A binder for the DUF2507 domain-containing protein from Sporosarcina faces a problem of mixed chemistry. The site, formed by helices and a short loop, sets hydrophobic side chains among acidic and basic ones, and covering the first kind risks stripping water from the second. All structures and outcomes here come from computer modelling, and none has been measured.

The target sequence is: MAHDSTTEPTRFGYELLRDHVIPGILGKHEEDILYWAGKDIARKFPLYSIDEIPEFFKEAGWGKLVISSTGKEETDYLLTERIISPATRESVRLESGFLAQQYQIANGCLTECYGSRNEETGEMILQVRWDETYEIDN

The starting design, a 77-residue minibinder, is: SPNEKHLPPDDREFLKLFLEVGKDHLEKAKKNGVSEEIIKKAEEELKKLEKIIKENKKVDIKAVIYSILAAILALMQ

Backbone model:
Amino acid sequence: MAHDSTTEPTRFGYELLRDHVIPGILGKHEEDILYWAGKDIARKFPLYSIDEIPEFFKEAGWGKLVISSTGKEETDYLLTERIISPATRESVRLESGFLAQQYQIANGCLTECYGSRNEETGEMILQVRWDETYEIDN
Amino acid sequence: SPNEKHLPPDDREFLKLFLEVGKDHLEKAKKNGVSEEIIKKAEEELKKLEKIIKENKKVDIKAVIYSILAAILALMQ
């Protein structure tokens, strides 16, 4: 008997939704709307602390998230093992919005997150930046 | 805050983007010969969304999203 009734969603199914259905609806506005959607997901799935974010990424199929550096108003992550979409830089806007909002909720400060690719290694970098002087009432 | 009756800023920005998505589909649908009934209904929903954004009053954003998404999907016929 096949094990299909209890298995994880297929890679193809994930790709259909993420790389074809969503872009087909959102068109040229996809990147900005996905950033908002990531923030909305963060509000819907309250994490107790930012330490839970890597497990959320794993469970969501967004890849393996590991801290690469930290600072006073910044944290950088390496993101690997992604279910690869067609090559566009917009493919990490959902993840970036989620990170930005989780940090904003946790720290109470205006927070943004930017994605970029390390050209030497090909690794995706997610750069979280906040402003401790710009407090947010969440 | 006196602004508790207003849209949260992130939600307002999202609705503006969603309005642009709707307008883009409306233009494609007109070009593709989608029925006038569907076009007219979508135009009505988009005008309601424009009013919500302009007035900046708090709304049930889930209901707005569902209404506009339904219009967009009908336009994609």

Each variant is compared with the parent sequence, meaning the best design so far. The starting design has no reliable placement on the target, so its contacts are unknown.

Q: What comes of combining Phe14Tyr and Leu17Ile in the binder's helix 1 with Leu69Ile in helix 3?

A: The variant underperforms in silico and is dropped. Its placement is also uncertain, and neither the added hydroxyl nor the altered branching can be singled out.

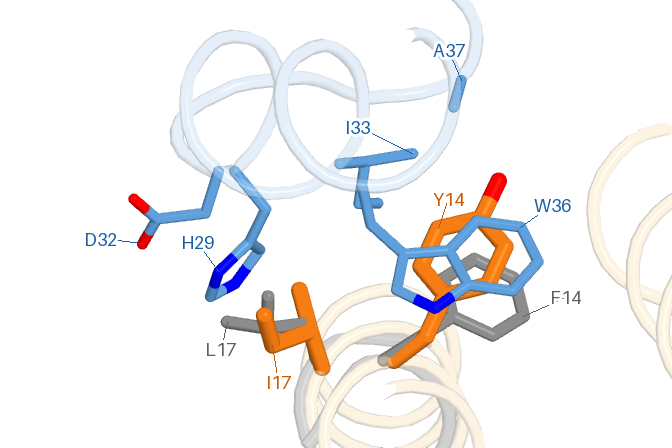
Leu17Ile and Phe14Tyr with target His29, Asp32, Ile33 and Trp36, showing old side chains in gray, new ones in orange and target residues in blue. In every panel, a dashed line is a polar contact in that particular model; the text follows the consensus of the predictions, so the two can differ.

Q: How does the binder respond to Ile61Ala in helix 3?

A: This change is computed to be unfavorable, so Ile61 stays. Alanine offers less hydrophobic surface, but without a credible complex the loss cannot be traced to a contact.

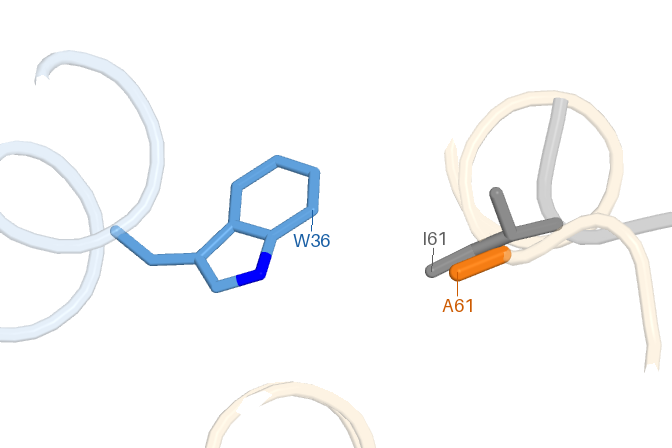
Ile61Ala with target Trp36.

Q: What about Leu17Ala, which shortens a side chain in helix 1?

A: It is predicted to be neutral and is not kept. Since neither design settles on the target, this says little about what leucine could do in a formed interface.

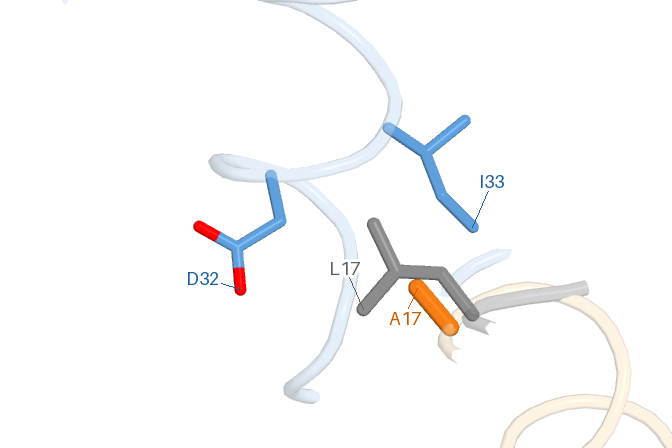
Leu17Ala with target Asp32 and Ile33.

Q: Val21Ser puts a small polar residue in helix 1. What follows?

A: The variant is expected to be a weaker binder, and the parent sequence stands. The binding mode remains unresolved, leaving no contacts to explain the result.

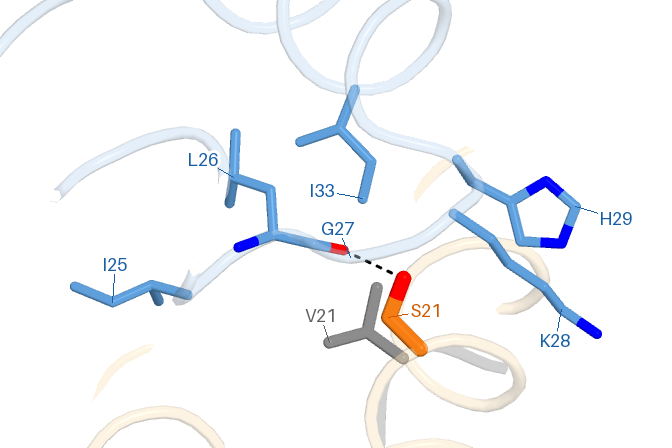
Val21Ser with target Ile25, Leu26, Gly27, Lys28 and His29.

Q: What is the effect of Leu73Val in helix 3?

A: The computed outcome is essentially unchanged, and Leu73 remains. The smaller, branched side chain still leaves the binder without a dependable position.

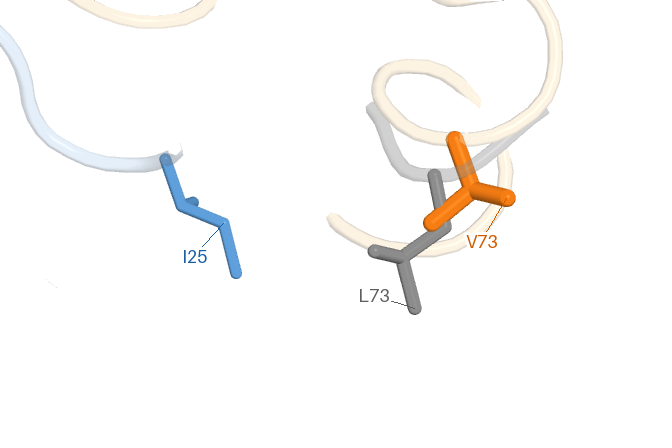
Leu73Val with target Ile25.

Q: How do Phe14Val, Glu20Asp and Val21Gln, all in helix 1, fare together?

A: The variant outperforms in silico by a wide margin and becomes the parent sequence. The binder now adopts a well-defined position. Its Val14 rests against target Ile33 and Trp36. Its Asp20 forms a salt bridge with target Lys28, and both touches and hydrogen-bonds to His29. Its Gln21 lies along target Leu26 and Gly27 and hydrogen-bonds to the Lys28 backbone.

A compact hydrophobic residue plausibly suits the target helix, while polar groups satisfy the loop. The changes arrive together, so none earns individual credit.

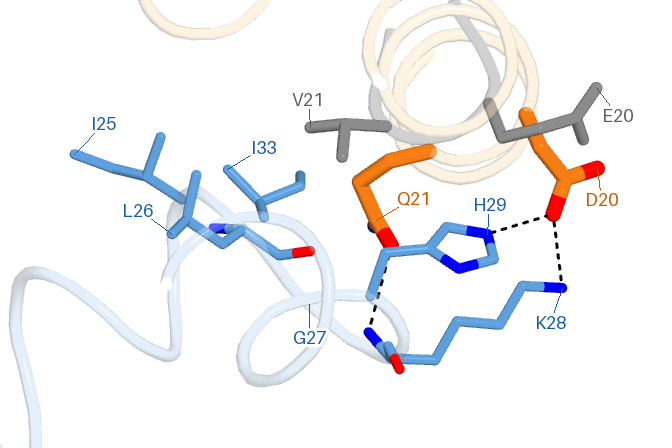
Val21Gln and Glu20Asp with target Leu26, Gly27, Lys28 and His29.

Q: Binder Val14 touches target Ile33 and Trp36. What does Val14Met do?

A: It is predicted to be strongly deleterious and is discarded. Methionine keeps Trp36 but loses Ile33. Binder Ile61 also leaves Trp36, and binder Lys62 loses its salt bridge with target Asp40. The longer side chain may hold helix 3 away from the target.

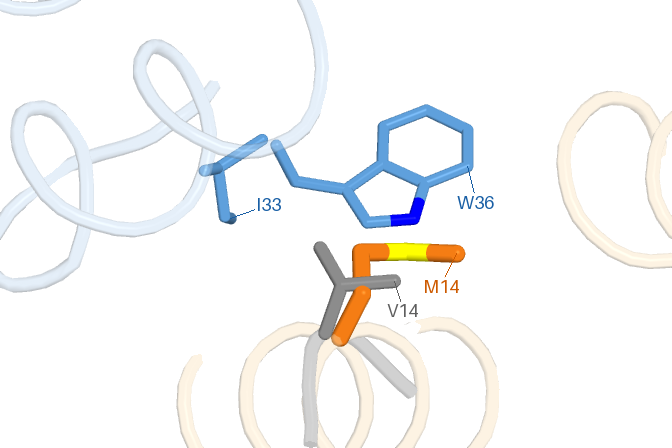
Val14Met with target Ile33 and Trp36.

Q: Binder Phe18 contacts target Leu26 and Ile33, Asp20 engages target Lys28 and His29, and Ile61 meets target Trp36. What happens with Phe18Leu, Asp20His and Ile61Met?

A: A much weaker binder is expected, so all three are set aside. The model can no longer place the binder reliably. Losing an aromatic ring, a negative charge or a branched side chain could each contribute.

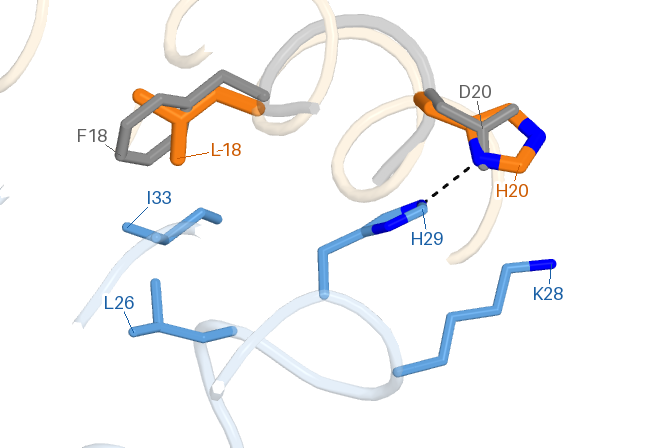
Asp20His and Phe18Leu with target Leu26, Lys28, His29 and Ile33.

Q: Asp10, in the binder's helix 1, forms a salt bridge with target Lys39. How does Asp10Tyr compare?

A: It underperforms heavily in silico and is not adopted. Tyrosine lies against target Trp36 and Lys39, but cannot pair charges with the lysine. The added surface contact apparently does not repay the lost salt bridge.

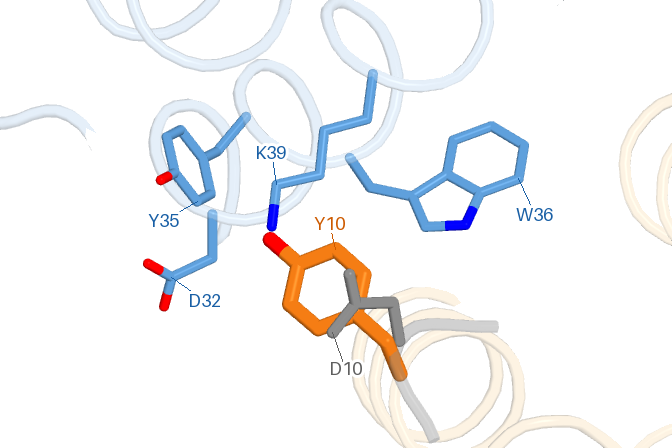
Asp10Tyr with target Asp32, Tyr35, Trp36 and Lys39.

Q: Binder Asp11 hydrogen-bonds to target Trp36. What results from Asp11Glu?

A: The change is computed to be unfavorable, and Asp11 stays. Glutamate only grazes Trp36. Binder Asp10 now touches and hydrogen-bonds to that ring and gains a salt bridge with target Arg43, yet this does not compensate. Aspartate's shorter reach probably positions the carboxylate better at position 11.

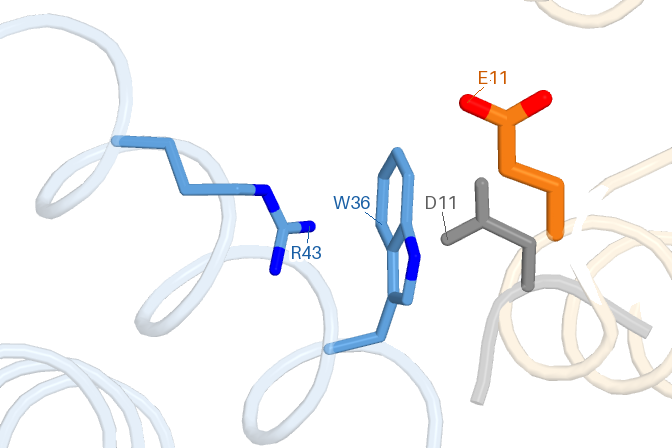
Asp11Glu with target Trp36 and Arg43.

Q: Binder Asp10 is paired with target Lys39. What does Asp10Glu bring?

A: This change is predicted to be beneficial and enters the parent sequence. Glutamate keeps the salt bridge, although it comes near the like charge of target Glu112. The contacts alone do not explain the gain, but the extra methylene may allow a more comfortable approach to the lysine.

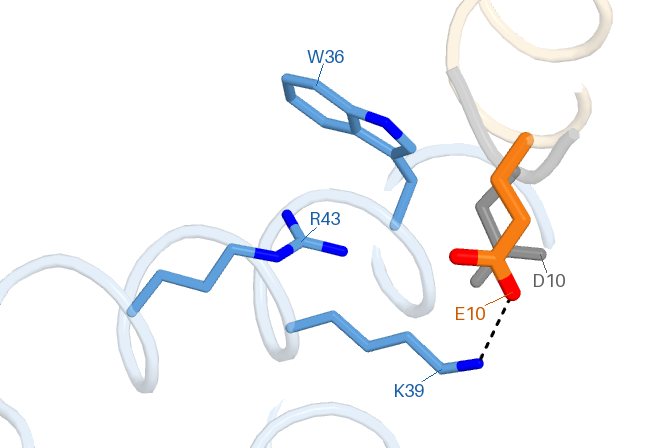
Asp10Glu with target Trp36, Lys39 and Arg43.

Q: Binder Glu10 pairs with target Lys39 and lies near target Glu112. What is the outcome of Glu10Gln?

A: The variant is expected to be a weaker binder, so Glu10 is retained. Glutamine makes only glancing contact with target Trp36, Lys39 and Arg43. Because it is about the size of glutamate, the comparison suggests that charge matters here, as the tyrosine result also does.

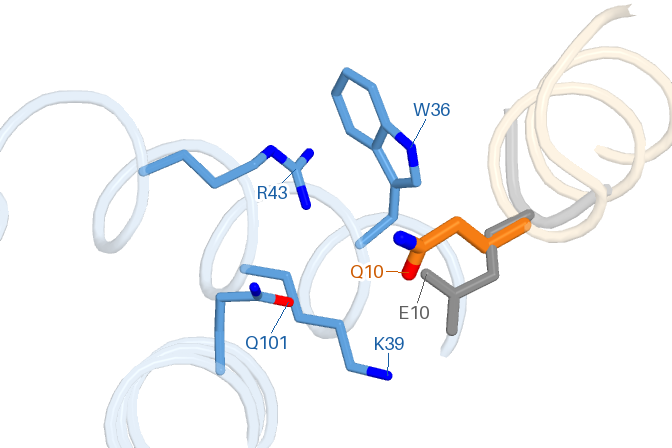
Glu10Gln with target Trp36, Lys39, Arg43 and Gln101.

Q: How does Asp11Phe fare, given binder Asp11's hydrogen bond to target Trp36?

A: It is computed to be highly unfavorable and is dropped. No trustworthy complex emerges. Phenylalanine cannot replace the carboxylate as an acceptor for the tryptophan's ring NH, and its bulk may also obstruct the fit.

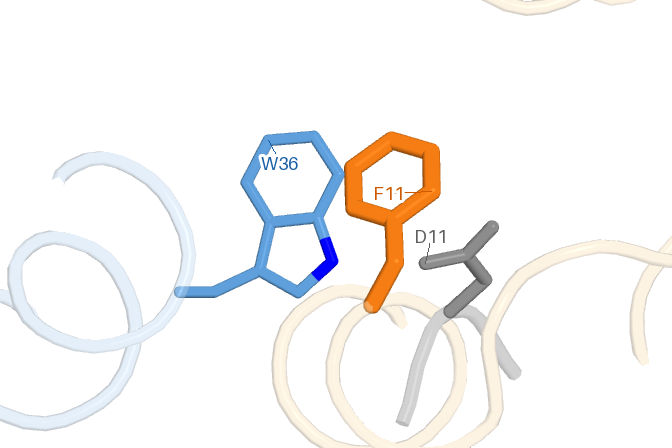
Asp11Phe with target Trp36, with the variant laid onto the parent's pose.

Q: Binder Leu17 now sits against target His29, Asp32 and Ile33. What follows from Leu17Val?

A: A large loss in binding is predicted, and Leu17 stays. The binder's placement becomes uncertain. Valine is shorter and less suited to a helix, and may fail to span this patch. Alanine's earlier neutrality probably reflects a parent with no settled interface to lose.

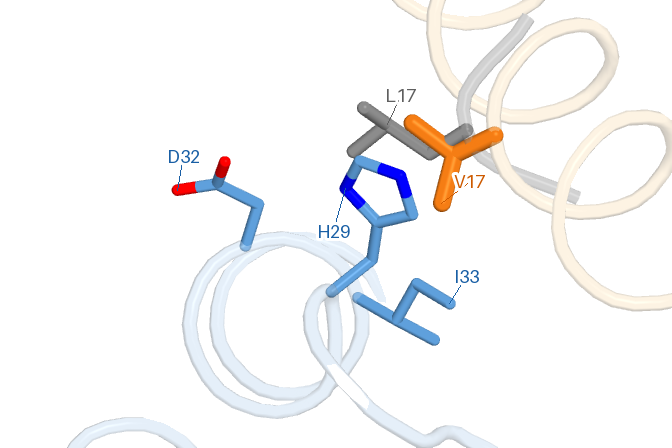
Leu17Val with target His29, Asp32 and Ile33.

Q: Binder Ile61 leans on target Trp36. What does Ile61Tyr do?

A: The variant underperforms badly in silico and is rejected. Tyrosine still touches Trp36, and binder Glu10 is no longer close to target Glu112, so the contacts offer no clear cause. Given the earlier alanine result, an intermediate size may fit best, though that comparison lacked a defined interface.

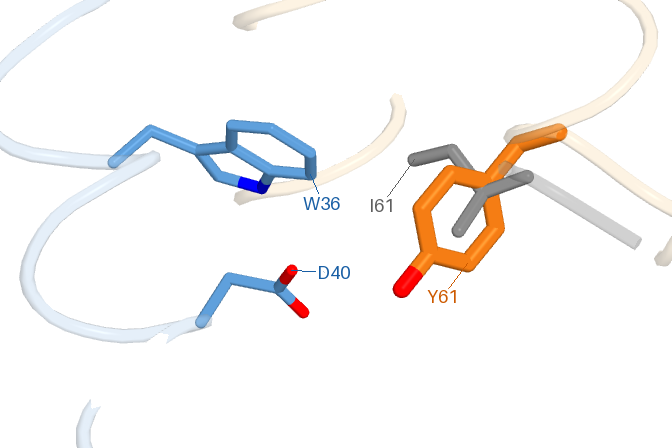
Ile61Tyr with target Trp36 and Asp40.

Q: Binder Asp11 hydrogen-bonds to target Trp36, His25 hydrogen-bonds to the backbone of target Ile25, and Ile65 touches target Trp36. How do Asp11Trp, His25Lys and Ile65Met act together?

A: The combination is predicted to be severely deleterious and is not carried forward. The binder loses its defined position. Tryptophan at position 11 may repeat phenylalanine's problem, but the three changes cannot be separated.

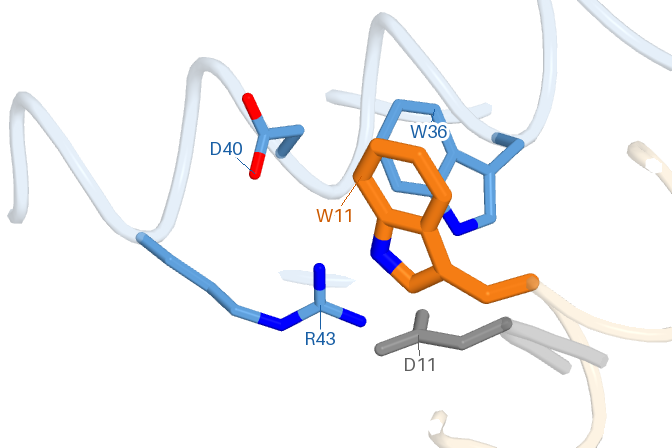
Asp11Trp with target Trp36, Asp40 and Arg43, with the variant laid onto the parent's pose.

Q: Lys62, in the binder's helix 3, forms a salt bridge with target Asp40. What is the effect of Lys62Asp?

A: The reversal is computed to be favorable and is kept. Aspartate forms a salt bridge with target Lys44, despite sitting near the like charge of Asp40. With target Arg43 also on this stretch of helix, the surroundings may be positive enough to prefer an acid.

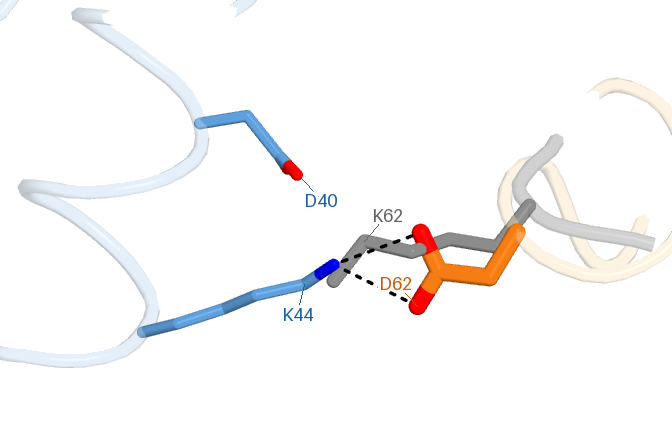
Lys62Asp with target Asp40 and Lys44.

That variant is the best design overall. It carries Asp10Glu, Phe14Val, Glu20Asp, Val21Gln and Lys62Asp, has a confidently modelled interface, and is expected to be a much stronger binder than the starting design.

Its sequence is: SPNEKHLPPEDREVLKLFLDQGKDHLEKAKKNGVSEEIIKKAEEELKKLEKIIKENKKVDIDAVIYSILAAILALMQ

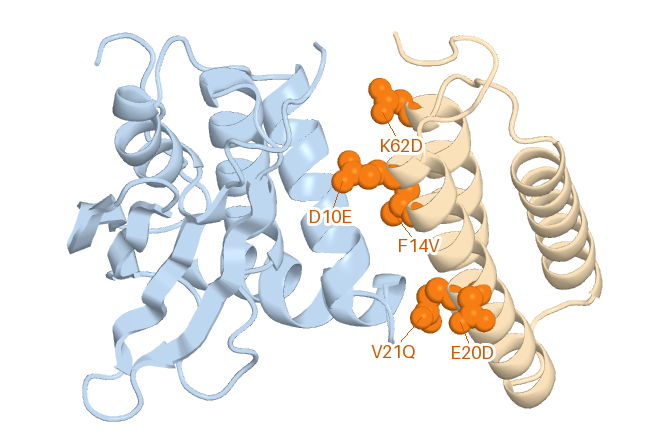
The whole final complex, with the target in pale blue, the binder in pale orange and side chains that differ from the start as orange spheres.

The predictions favor a closely fitted hydrophobic center on target Leu26, Ile33 and Trp36. The binder supplies compact Val14, longer Leu17 and aromatic Phe18 from helix 1, with Ile61 and Ile65 from helix 3. Binder Leu73 and Met76 cover target Ile25, although their importance in the formed interface is untested.

Around that center, the predictions favor acids matched to their partners: binder Glu10 for target Lys39, the shorter Asp11 for Trp36, and Asp62 for Lys44. In and beside the target loop, binder Asp20 engages Lys28 and His29, while Gln21 and His25 hydrogen-bond to the backbone. Support for these three, and for Phe18 and Ile65, comes mainly from modelled contacts and combined changes.

The predictions disfavor removing the charge at binder position 10, lengthening or enlarging position 11, placing methionine at 14 or tyrosine at 61, and shortening position 17 to valine. Around target Trp36, fit appears to matter more than added bulk.